Q: An arginine in a loop of the target, an Rrf2 family transcriptional regulator, meets all three CDRs of my starting nanobody.

Target sequence: MQSIFRVSARAHLGVILMAKLSESHATGEYTALRDVADAMSLSEGYMEEIAASLKAHHLVIGKTGPKGGYRLARNPKTISAEDILIALEGPVELVDCQTGTASCPVSHLCHSKHLWFFLQEHIRDALRQKTLADICAIRLSP

Starting nanobody: QVQLVETGGGLVQPGGSLRLSCTASGFDFKDGVITWYRQAPGKQRELVAVIVVATGYTNYTDSVRGRFTISRDNTKNMVYLQMNSLKPEDTAVYYCNVNELPSWGQGTQVTVSS

Predicted starting complex, target first:
């Protein structure tokens, strides 16, 4: 079964990684990616790629060495779900008509574009309102 | 080693203004995420404002939004907190923090009273 709007595995796992790093936020301790990858039954290499994207967007900082790993660079109350998704997949854009260099030969007839812009802004707004702190406050089932 | 020095605190009347300064060293300033926290007597340290030095992104807790402004000076490697329209509720020791590390300076006292 397919869904028209599916969150990518990369984005989904990035949110999970950020939530795991949030657990150590108050102590300032670094979390080894091997520990996260093992807990999720994923390769460390895949987690490294996700962490590198998060680091490039100033959401995490890394440290090498035996007590190294990753930790949050910002208070989780200041990190929105949109921030995380932008770091991993880029901004929410539902149709390609967004760029100033792209022309659409039917734009004068296109009601569809307005529908997608409307939905796009609602999705962006919802993602901005949900912080990493909010996500981490959700109780996990045993 | 990361070191943090906060300055600019003082005694001020309600409605007044102060500008706090944060000097942080021991890291590449352009890679810094600088956060102001404050702690009133008997209360937990709370978030006030954040700036990502590389991008200029800022955010504020709701109680100070519109009254406080965080900014940076890349030439002096300093971060400022301009506090306007001060209220007695803003009385606290103000701390700056780098990259959410567990390293804290002495802070600077801000007292707002008539």
């Amino acid at each position: 079964m397919q869904s028209i709007f599916r969150v990518s595995a990369r984005a989904h796992l990035g949110v999970i990684l950020m939530a795991k790093l949030s657990e150590s936020h108050a102590t300032g301790e670094y979390t080894a990616l091997r520990d996260v990858a093992d807990a999720m039954s994923l390769s460390e290499g895949y987690m490294e790629e996700i962490a590198a994207s998060l680091k490039a967007h100033h959401l995490v900082i890394g440290k090498t060495g035996p007590k190294g790993g990753y930790r949050l660079a910002r208070n989780p109350k200041t990190i929105s779900a949109e921030d995380i998704l932008i770091a991993l997949e880029g901004p929410v854009e539902l149709v390609d008509c967004q760029t100033g260099t792209a022309s659409c030969p039917v734009s004068h007839l296109c009601h569809s574009k307005h529908l997608w812009f409307f939905l796009q802004e609602h999705i962006r707004d919802a993602l901005r309102q949900k912080t990493l702190a909010d996500i981490c406050a959700i109780r996990l089932s045993p | 080693q990361v070191q943090l020095v906060e300055t600019g605190g003082g005694l001020v009347q309600p409605g007044g203004s102060l500008r706090l300064s944060c000097t942080a060293s021991g890291f590449d300033f352009k890679d810094g995420v600088i956060t102001w926290y404050r702690q009133a007597p008997g209360k937990q340290r709370e978030l006030v404002a954040v700036i990502v030095v590389a991008t200029g992104y800022t955010n504020y807790t709701d109680s100070v939004r519109g009254r406080f402004t965080i900014s940076r000076d890349n030439t002096k490697n300093m971060v400022y907190l301009q506090m306007n329209s001060l209220k007695p509720e803003d009385t606290a020791v103000y701390y700056c923090n780098v990259n959410e590390l567990p390293s804290w300076g002495q802070g600077t006292q801000v007292t707002v009273s008539s």

What surrounds that arginine?

A: It is Arg74, numbering each chain sequentially rather than by an antibody scheme. The binder's Val33, Tyr57 and Glu100 lie against it. Nearby, CDR2 covers target His58, CDR3 hydrogen-bonds to His25 and Arg71, and the framework reaches Asn75 and Thr78. All structures and outcomes here come from computation, not measurement.

Q: Binder Tyr57 rests on target Arg74. Would ordering Y57R give me a better binder?

A: No, a far worse one is predicted, with no reliable binding pose. Placing a positive charge near Arg74 probably causes repulsion.

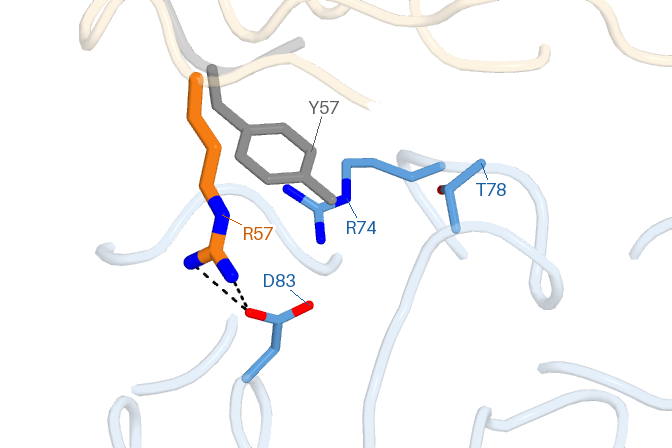
Y57R near target Arg74, Thr78 and Asp83, with the old side chain gray, the new one orange and target residues blue. Here and below, any dashes link polar atoms that lie close in one sampled model; the description keeps to bonds found in a majority of the models.

Q: Is binding preserved if Y57D replaces that same tyrosine on Arg74?

A: Preserved and improved, by prediction, making this the best design so far. Asp57 has no steady target contact, while binder Val52 gains Arg74 and Val33 loses target Ala73. The contrast with arginine suggests that negative charge suits this neighborhood even without direct contact.

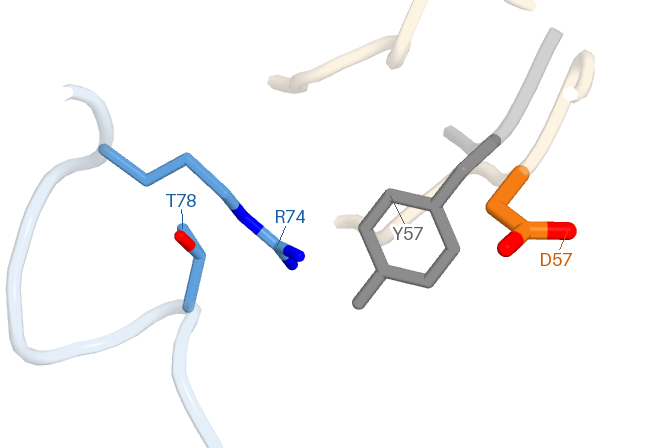
Y57D beside target Arg74 and Thr78.

Q: With Y57D carried forward, binder Ala54 sits against target His58. Is A54N enhancing, neutral or detrimental?

A: Strongly detrimental to predicted affinity. The nanobody cannot be placed with confidence, so no new contacts explain the loss.

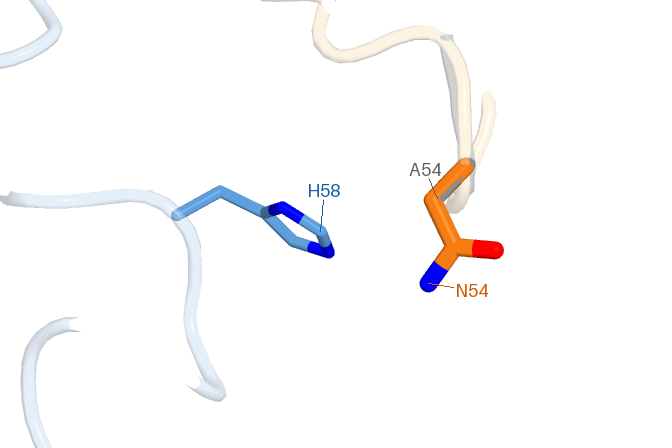
A54N overlaid on the earlier pose, beside target His58.

Q: Binder Glu100 hydrogen-bonds to target His25, lies along Ala73, Arg74 and Asn75, and has a backbone hydrogen bond to Arg71. Would E100L give me a better binder?

A: No, it is predicted to be much worse, and no convincing complex forms. Leucine's side chain cannot hydrogen-bond to His25 and probably suits this polar patch poorly.

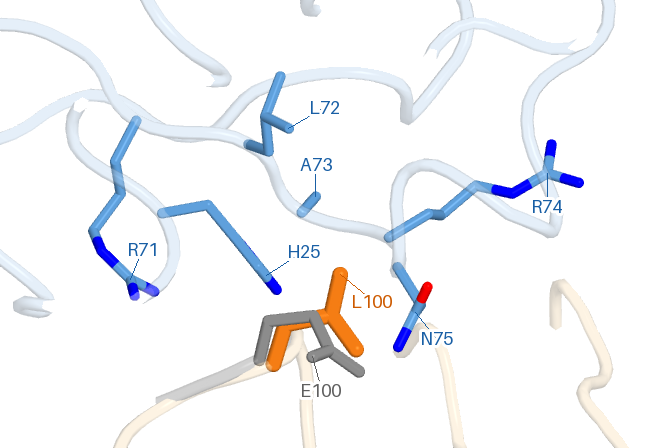
E100L overlaid on the earlier pose, among target His25, Arg71, Arg74 and Asn75.

Q: Binder Asn99 touches target Ile61 and makes a backbone hydrogen bond to Arg71. Does binding survive N99G?

A: No, modelled binding falls sharply and the pose becomes uncertain. Glycine retains the backbone atoms, but it removes side-chain packing and may leave CDR3 too flexible to hold them in place.

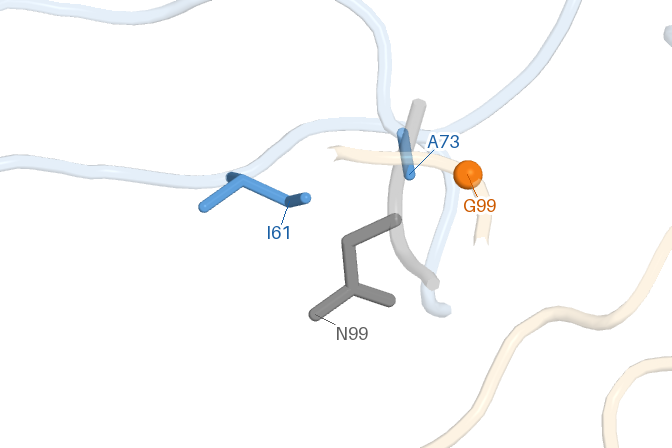
N99G near target Ile61 and Ala73.

Q: Back at binder Ala54, against target His58, how would you classify A54H?

A: Highly detrimental in the prediction, with no dependable pose. The rigid ring may fit badly beside His58, though there are no contacts to confirm that.

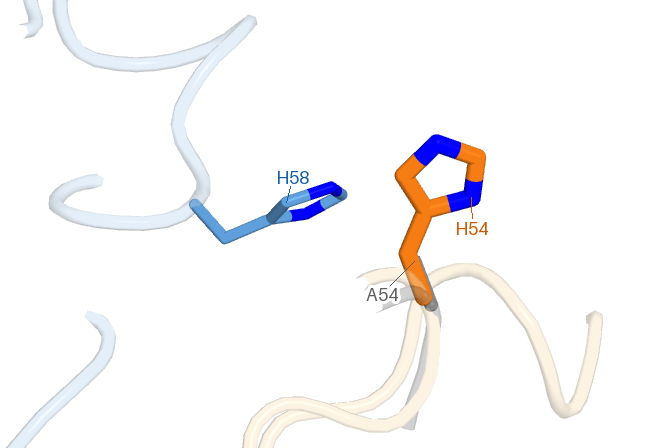
A54H beside target His58.

Q: Binder Leu101 leans on target Ile61. Would ordering L101Y improve on what I have?

A: No, expect a far worse binder. No clear docking arrangement emerges, perhaps because this part of CDR3 cannot accommodate a long aromatic side chain without moving.

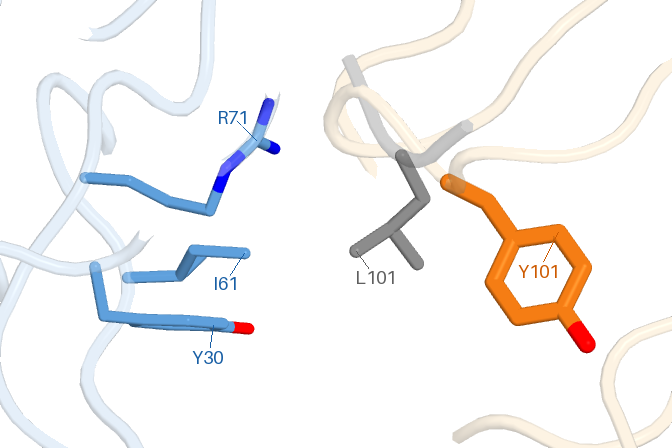
L101Y overlaid on the earlier pose, near target Tyr30, Ile61 and Arg71.

Q: Is binding preserved when L101I swaps that leucine on Ile61 for its isomer?

A: No, predicted binding is reduced, though less severely than with tyrosine. Ile101 only grazes target Arg71, and the Ile61 contact is gone. Isoleucine branches closer to the backbone, so shape seems to matter beyond hydrophobicity.

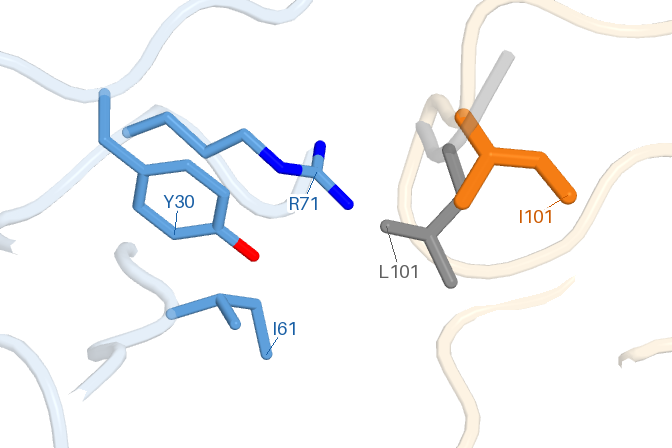
L101I near target Tyr30, Ile61 and Arg71.

Q: Binder Val52 nestles against target His58 and Arg74. Is V52A enhancing, neutral or detrimental?

A: Detrimental, with a large computed loss and no trustworthy pose. Alanine is probably too short to bridge those target residues.

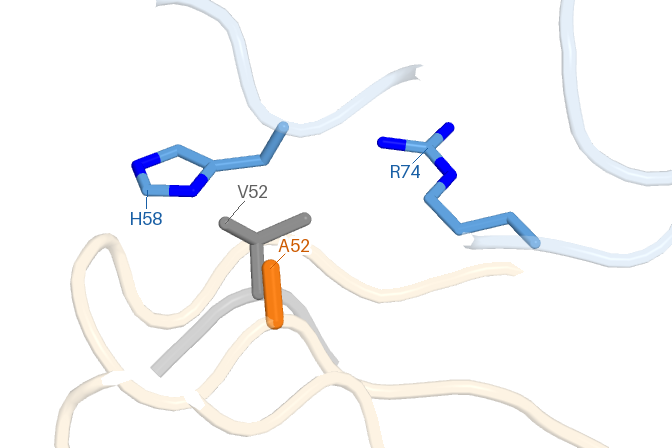
V52A beside target His58 and Arg74.

Q: Binder Glu100 still bonds to target His25 and Arg71 and touches Ala73, Arg74 and Asn75. Would E100D give me a better binder?

A: Yes, a better predicted binder, and now the best design so far. Asp100 keeps the His25 hydrogen bond, the backbone bond to Arg71, and packing against His25 and Arg74. It gives up Ala73 and Asn75, and binder Val52 loses Arg74. The contacts alone don't explain the gain, but a shorter acid may cost less flexibility to hold in position.

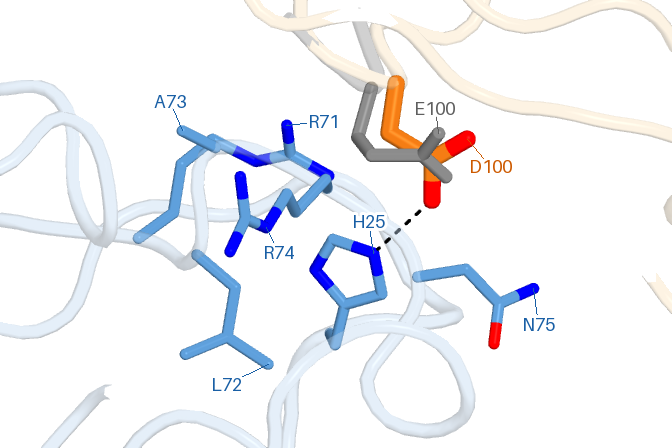
E100D among target His25, Arg71, Ala73, Arg74 and Asn75.

Q: The design now carries Y57D/E100D, with Asp100 engaging target His25, Arg71 and Arg74. Is binding preserved in D100N?

A: No, it is predicted to drop steeply, leaving no settled pose. Asparagine has nearly the same shape and can still hydrogen-bond, which points to the negative charge as the important feature.

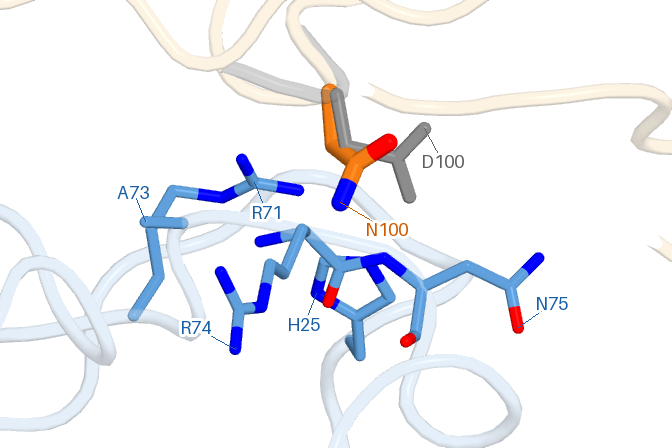
D100N overlaid on the earlier pose, near target His25, Arg71 and Arg74.

Q: How would you classify D100I, at the same aspartate bonded to His25?

A: Severely detrimental to modelled binding, with the nanobody's placement unresolved. Like leucine, isoleucine offers neither charge nor a side-chain hydrogen bond, supporting the inference that this position needs an acid.

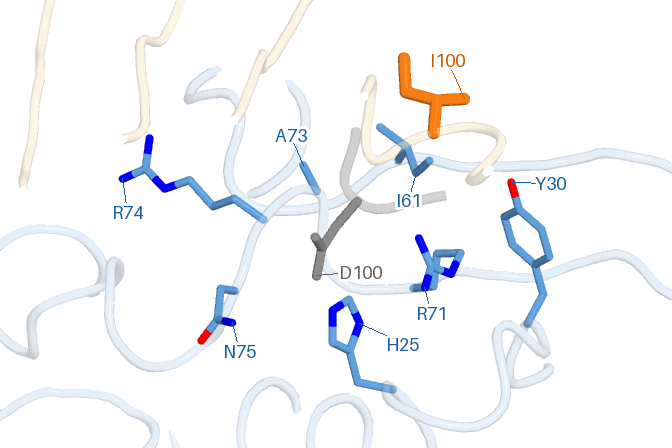
D100I overlaid on the earlier pose, near target His25, Arg71, Arg74 and Asn75.

Q: In the best design so far, binder Ala54 only brushes target His58. Would ordering A54E get me something better?

A: No, an equivalent binder is predicted, so alanine stays. Glu54 lies against His58 and hydrogen-bonds to it, but the cost of ordering and desolvating glutamate may cancel the benefit. Size alone therefore seems not to explain the asparagine and histidine results, although those trials precede E100D.

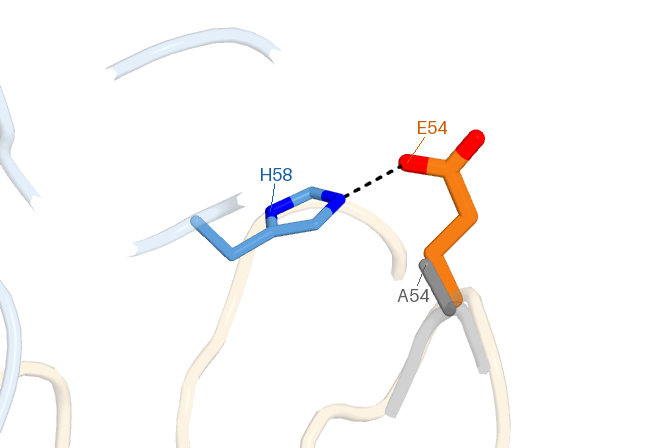
A54E beside target His58.

Q: Binder Leu101 now rests against target Arg71. Does binding hold up with L101P?

A: No, computed binding is greatly reduced, and no credible pose remains. Proline removes leucine's reach and constrains the backbone, which could disturb the neighboring backbone bonds to Arg71.

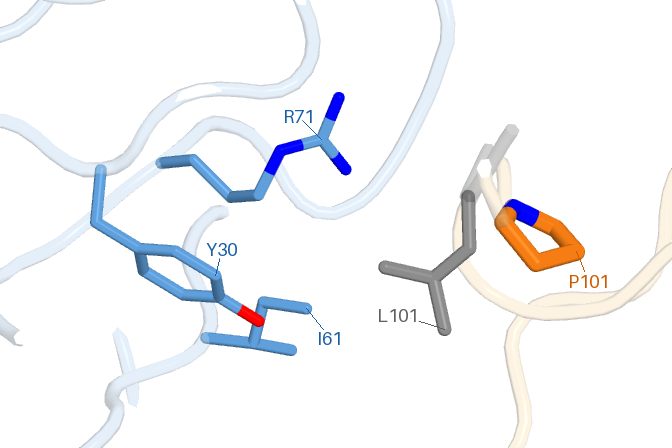
L101P overlaid on the earlier pose, near target Tyr30, Ile61 and Arg71.

Q: In CDR1, binder Val33 contacts target Arg74. Is V33S enhancing, neutral or detrimental?

A: Enhancing, according to the prediction, so this becomes the best design so far. Ser33 still touches Arg74, binder Val52 regains Arg74, and Asp100 picks up target Asn75. A smaller, polar side chain may let its neighbors settle more closely around the arginine.

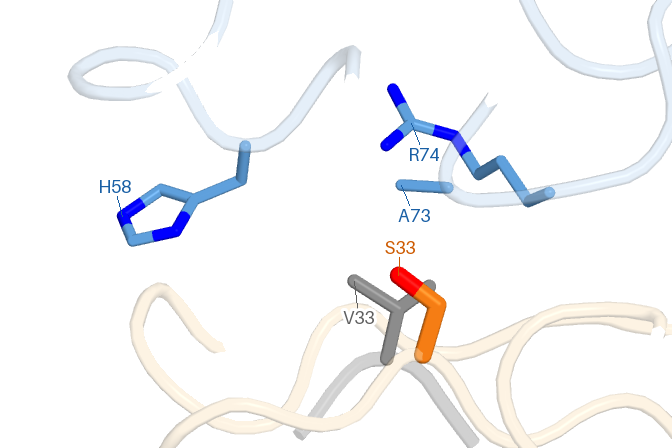
V33S near target His58, Ala73 and Arg74.

Q: With V33S/Y57D/E100D in place, Leu101 still lies on target Arg71. Would L101Y give me a better binder here?

A: No, a much worse one is expected. Tyr101 touches Arg71 and hydrogen-bonds to target Tyr30, but the binding pose shifts. Making room for the ring apparently costs more than the new bond returns.

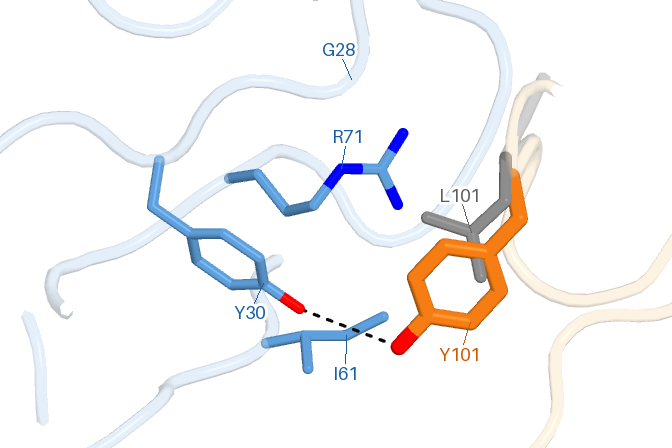
L101Y among target Gly28, Tyr30, Ile61 and Arg71.

Q: Binder Val52 again spans target His58 and Arg74. Is binding preserved in V52D?

A: No, the predicted loss is large, and the complex has no well-defined arrangement. Even beside Arg74, an acid seems a poor substitute for nonpolar packing, perhaps because it must shed water to fit.

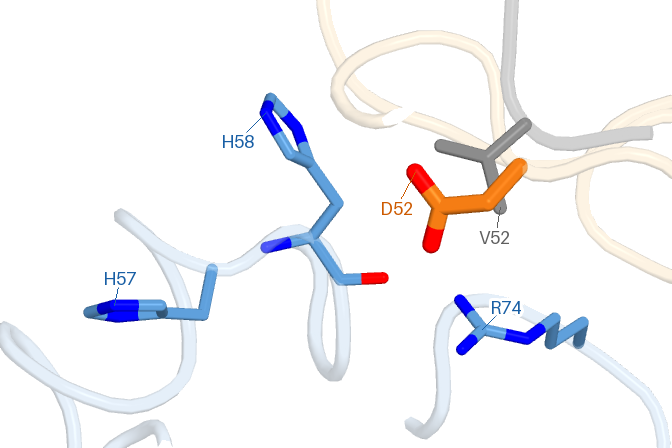
V52D overlaid on the earlier pose, near target His57, His58 and Arg74.

Q: Binder Asp100 now touches target Asn75 as well as His25, Arg71 and Arg74. How would you classify D100N in this setting?

A: Strongly detrimental to predicted affinity, again without a reliable pose. The apparent need for negative charge persists with Ser33 present.

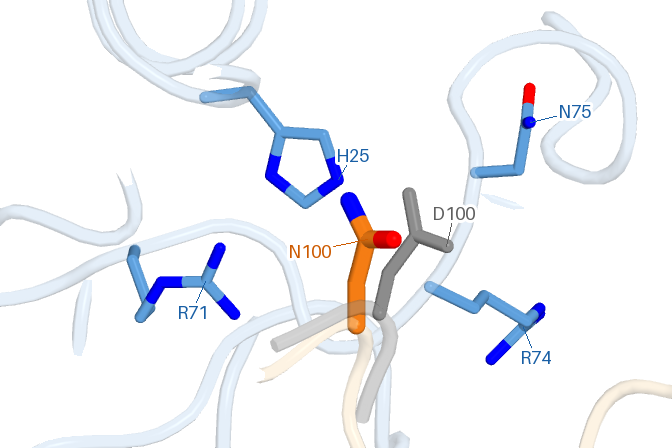
D100N overlaid on the earlier pose, among target His25, Arg71, Arg74 and Asn75.

Q: Which design comes out best overall?

A: V33S/Y57D/E100D, which is predicted to bind far better than the start and has a confidently modelled interface.

Its sequence: QVQLVETGGGLVQPGGSLRLSCTASGFDFKDGSITWYRQAPGKQRELVAVIVVATGDTNYTDSVRGRFTISRDNTKNMVYLQMNSLKPEDTAVYYCNVNDLPSWGQGTQVTVSS

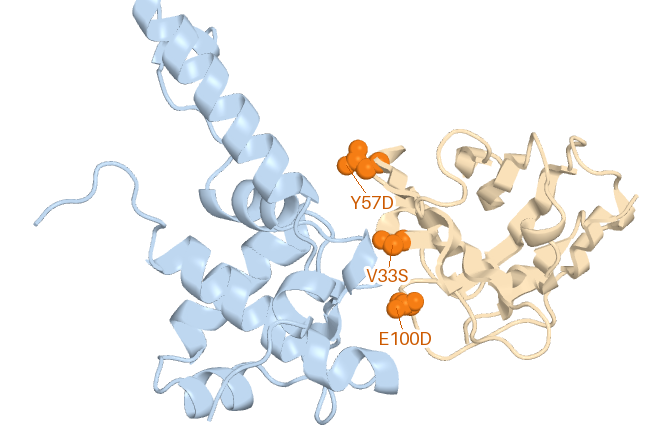
The whole final complex, with the target pale blue, the binder pale orange and the V33S/Y57D/E100D side chains as orange spheres.

Q: What does this target want from a binder?

A: The predictions favor an acid at binder position 100, preferably aspartate, hydrogen-bonded to target His25 and lying against Arg74 and Asn75. They favor keeping Asn99 and Leu101 on either side, with positions 99 and 100 making backbone bonds to target Arg71. Around target Arg74, they prefer a small polar serine at binder position 33, a nonpolar valine at 52 that also reaches His58, and an aspartate at 57 that needs no direct contact. Alanine suffices at 54, where glutamate does about as well.

The remaining contacts are untested by any change: binder Tyr37 bonds to target Asn75, Leu47 and Val50 cover Thr78, Val50 also meets Arg74, and Pro102 rests on Gly28.

The predictions disfavor uncharged replacements at binder position 100, arginine at 57, alanine or aspartate at 52, asparagine or histidine at 54, glycine at 99, and tyrosine, proline or isoleucine at 101. On this surface, well-placed charge and a close fit appear to count for more than an added hydrogen bond.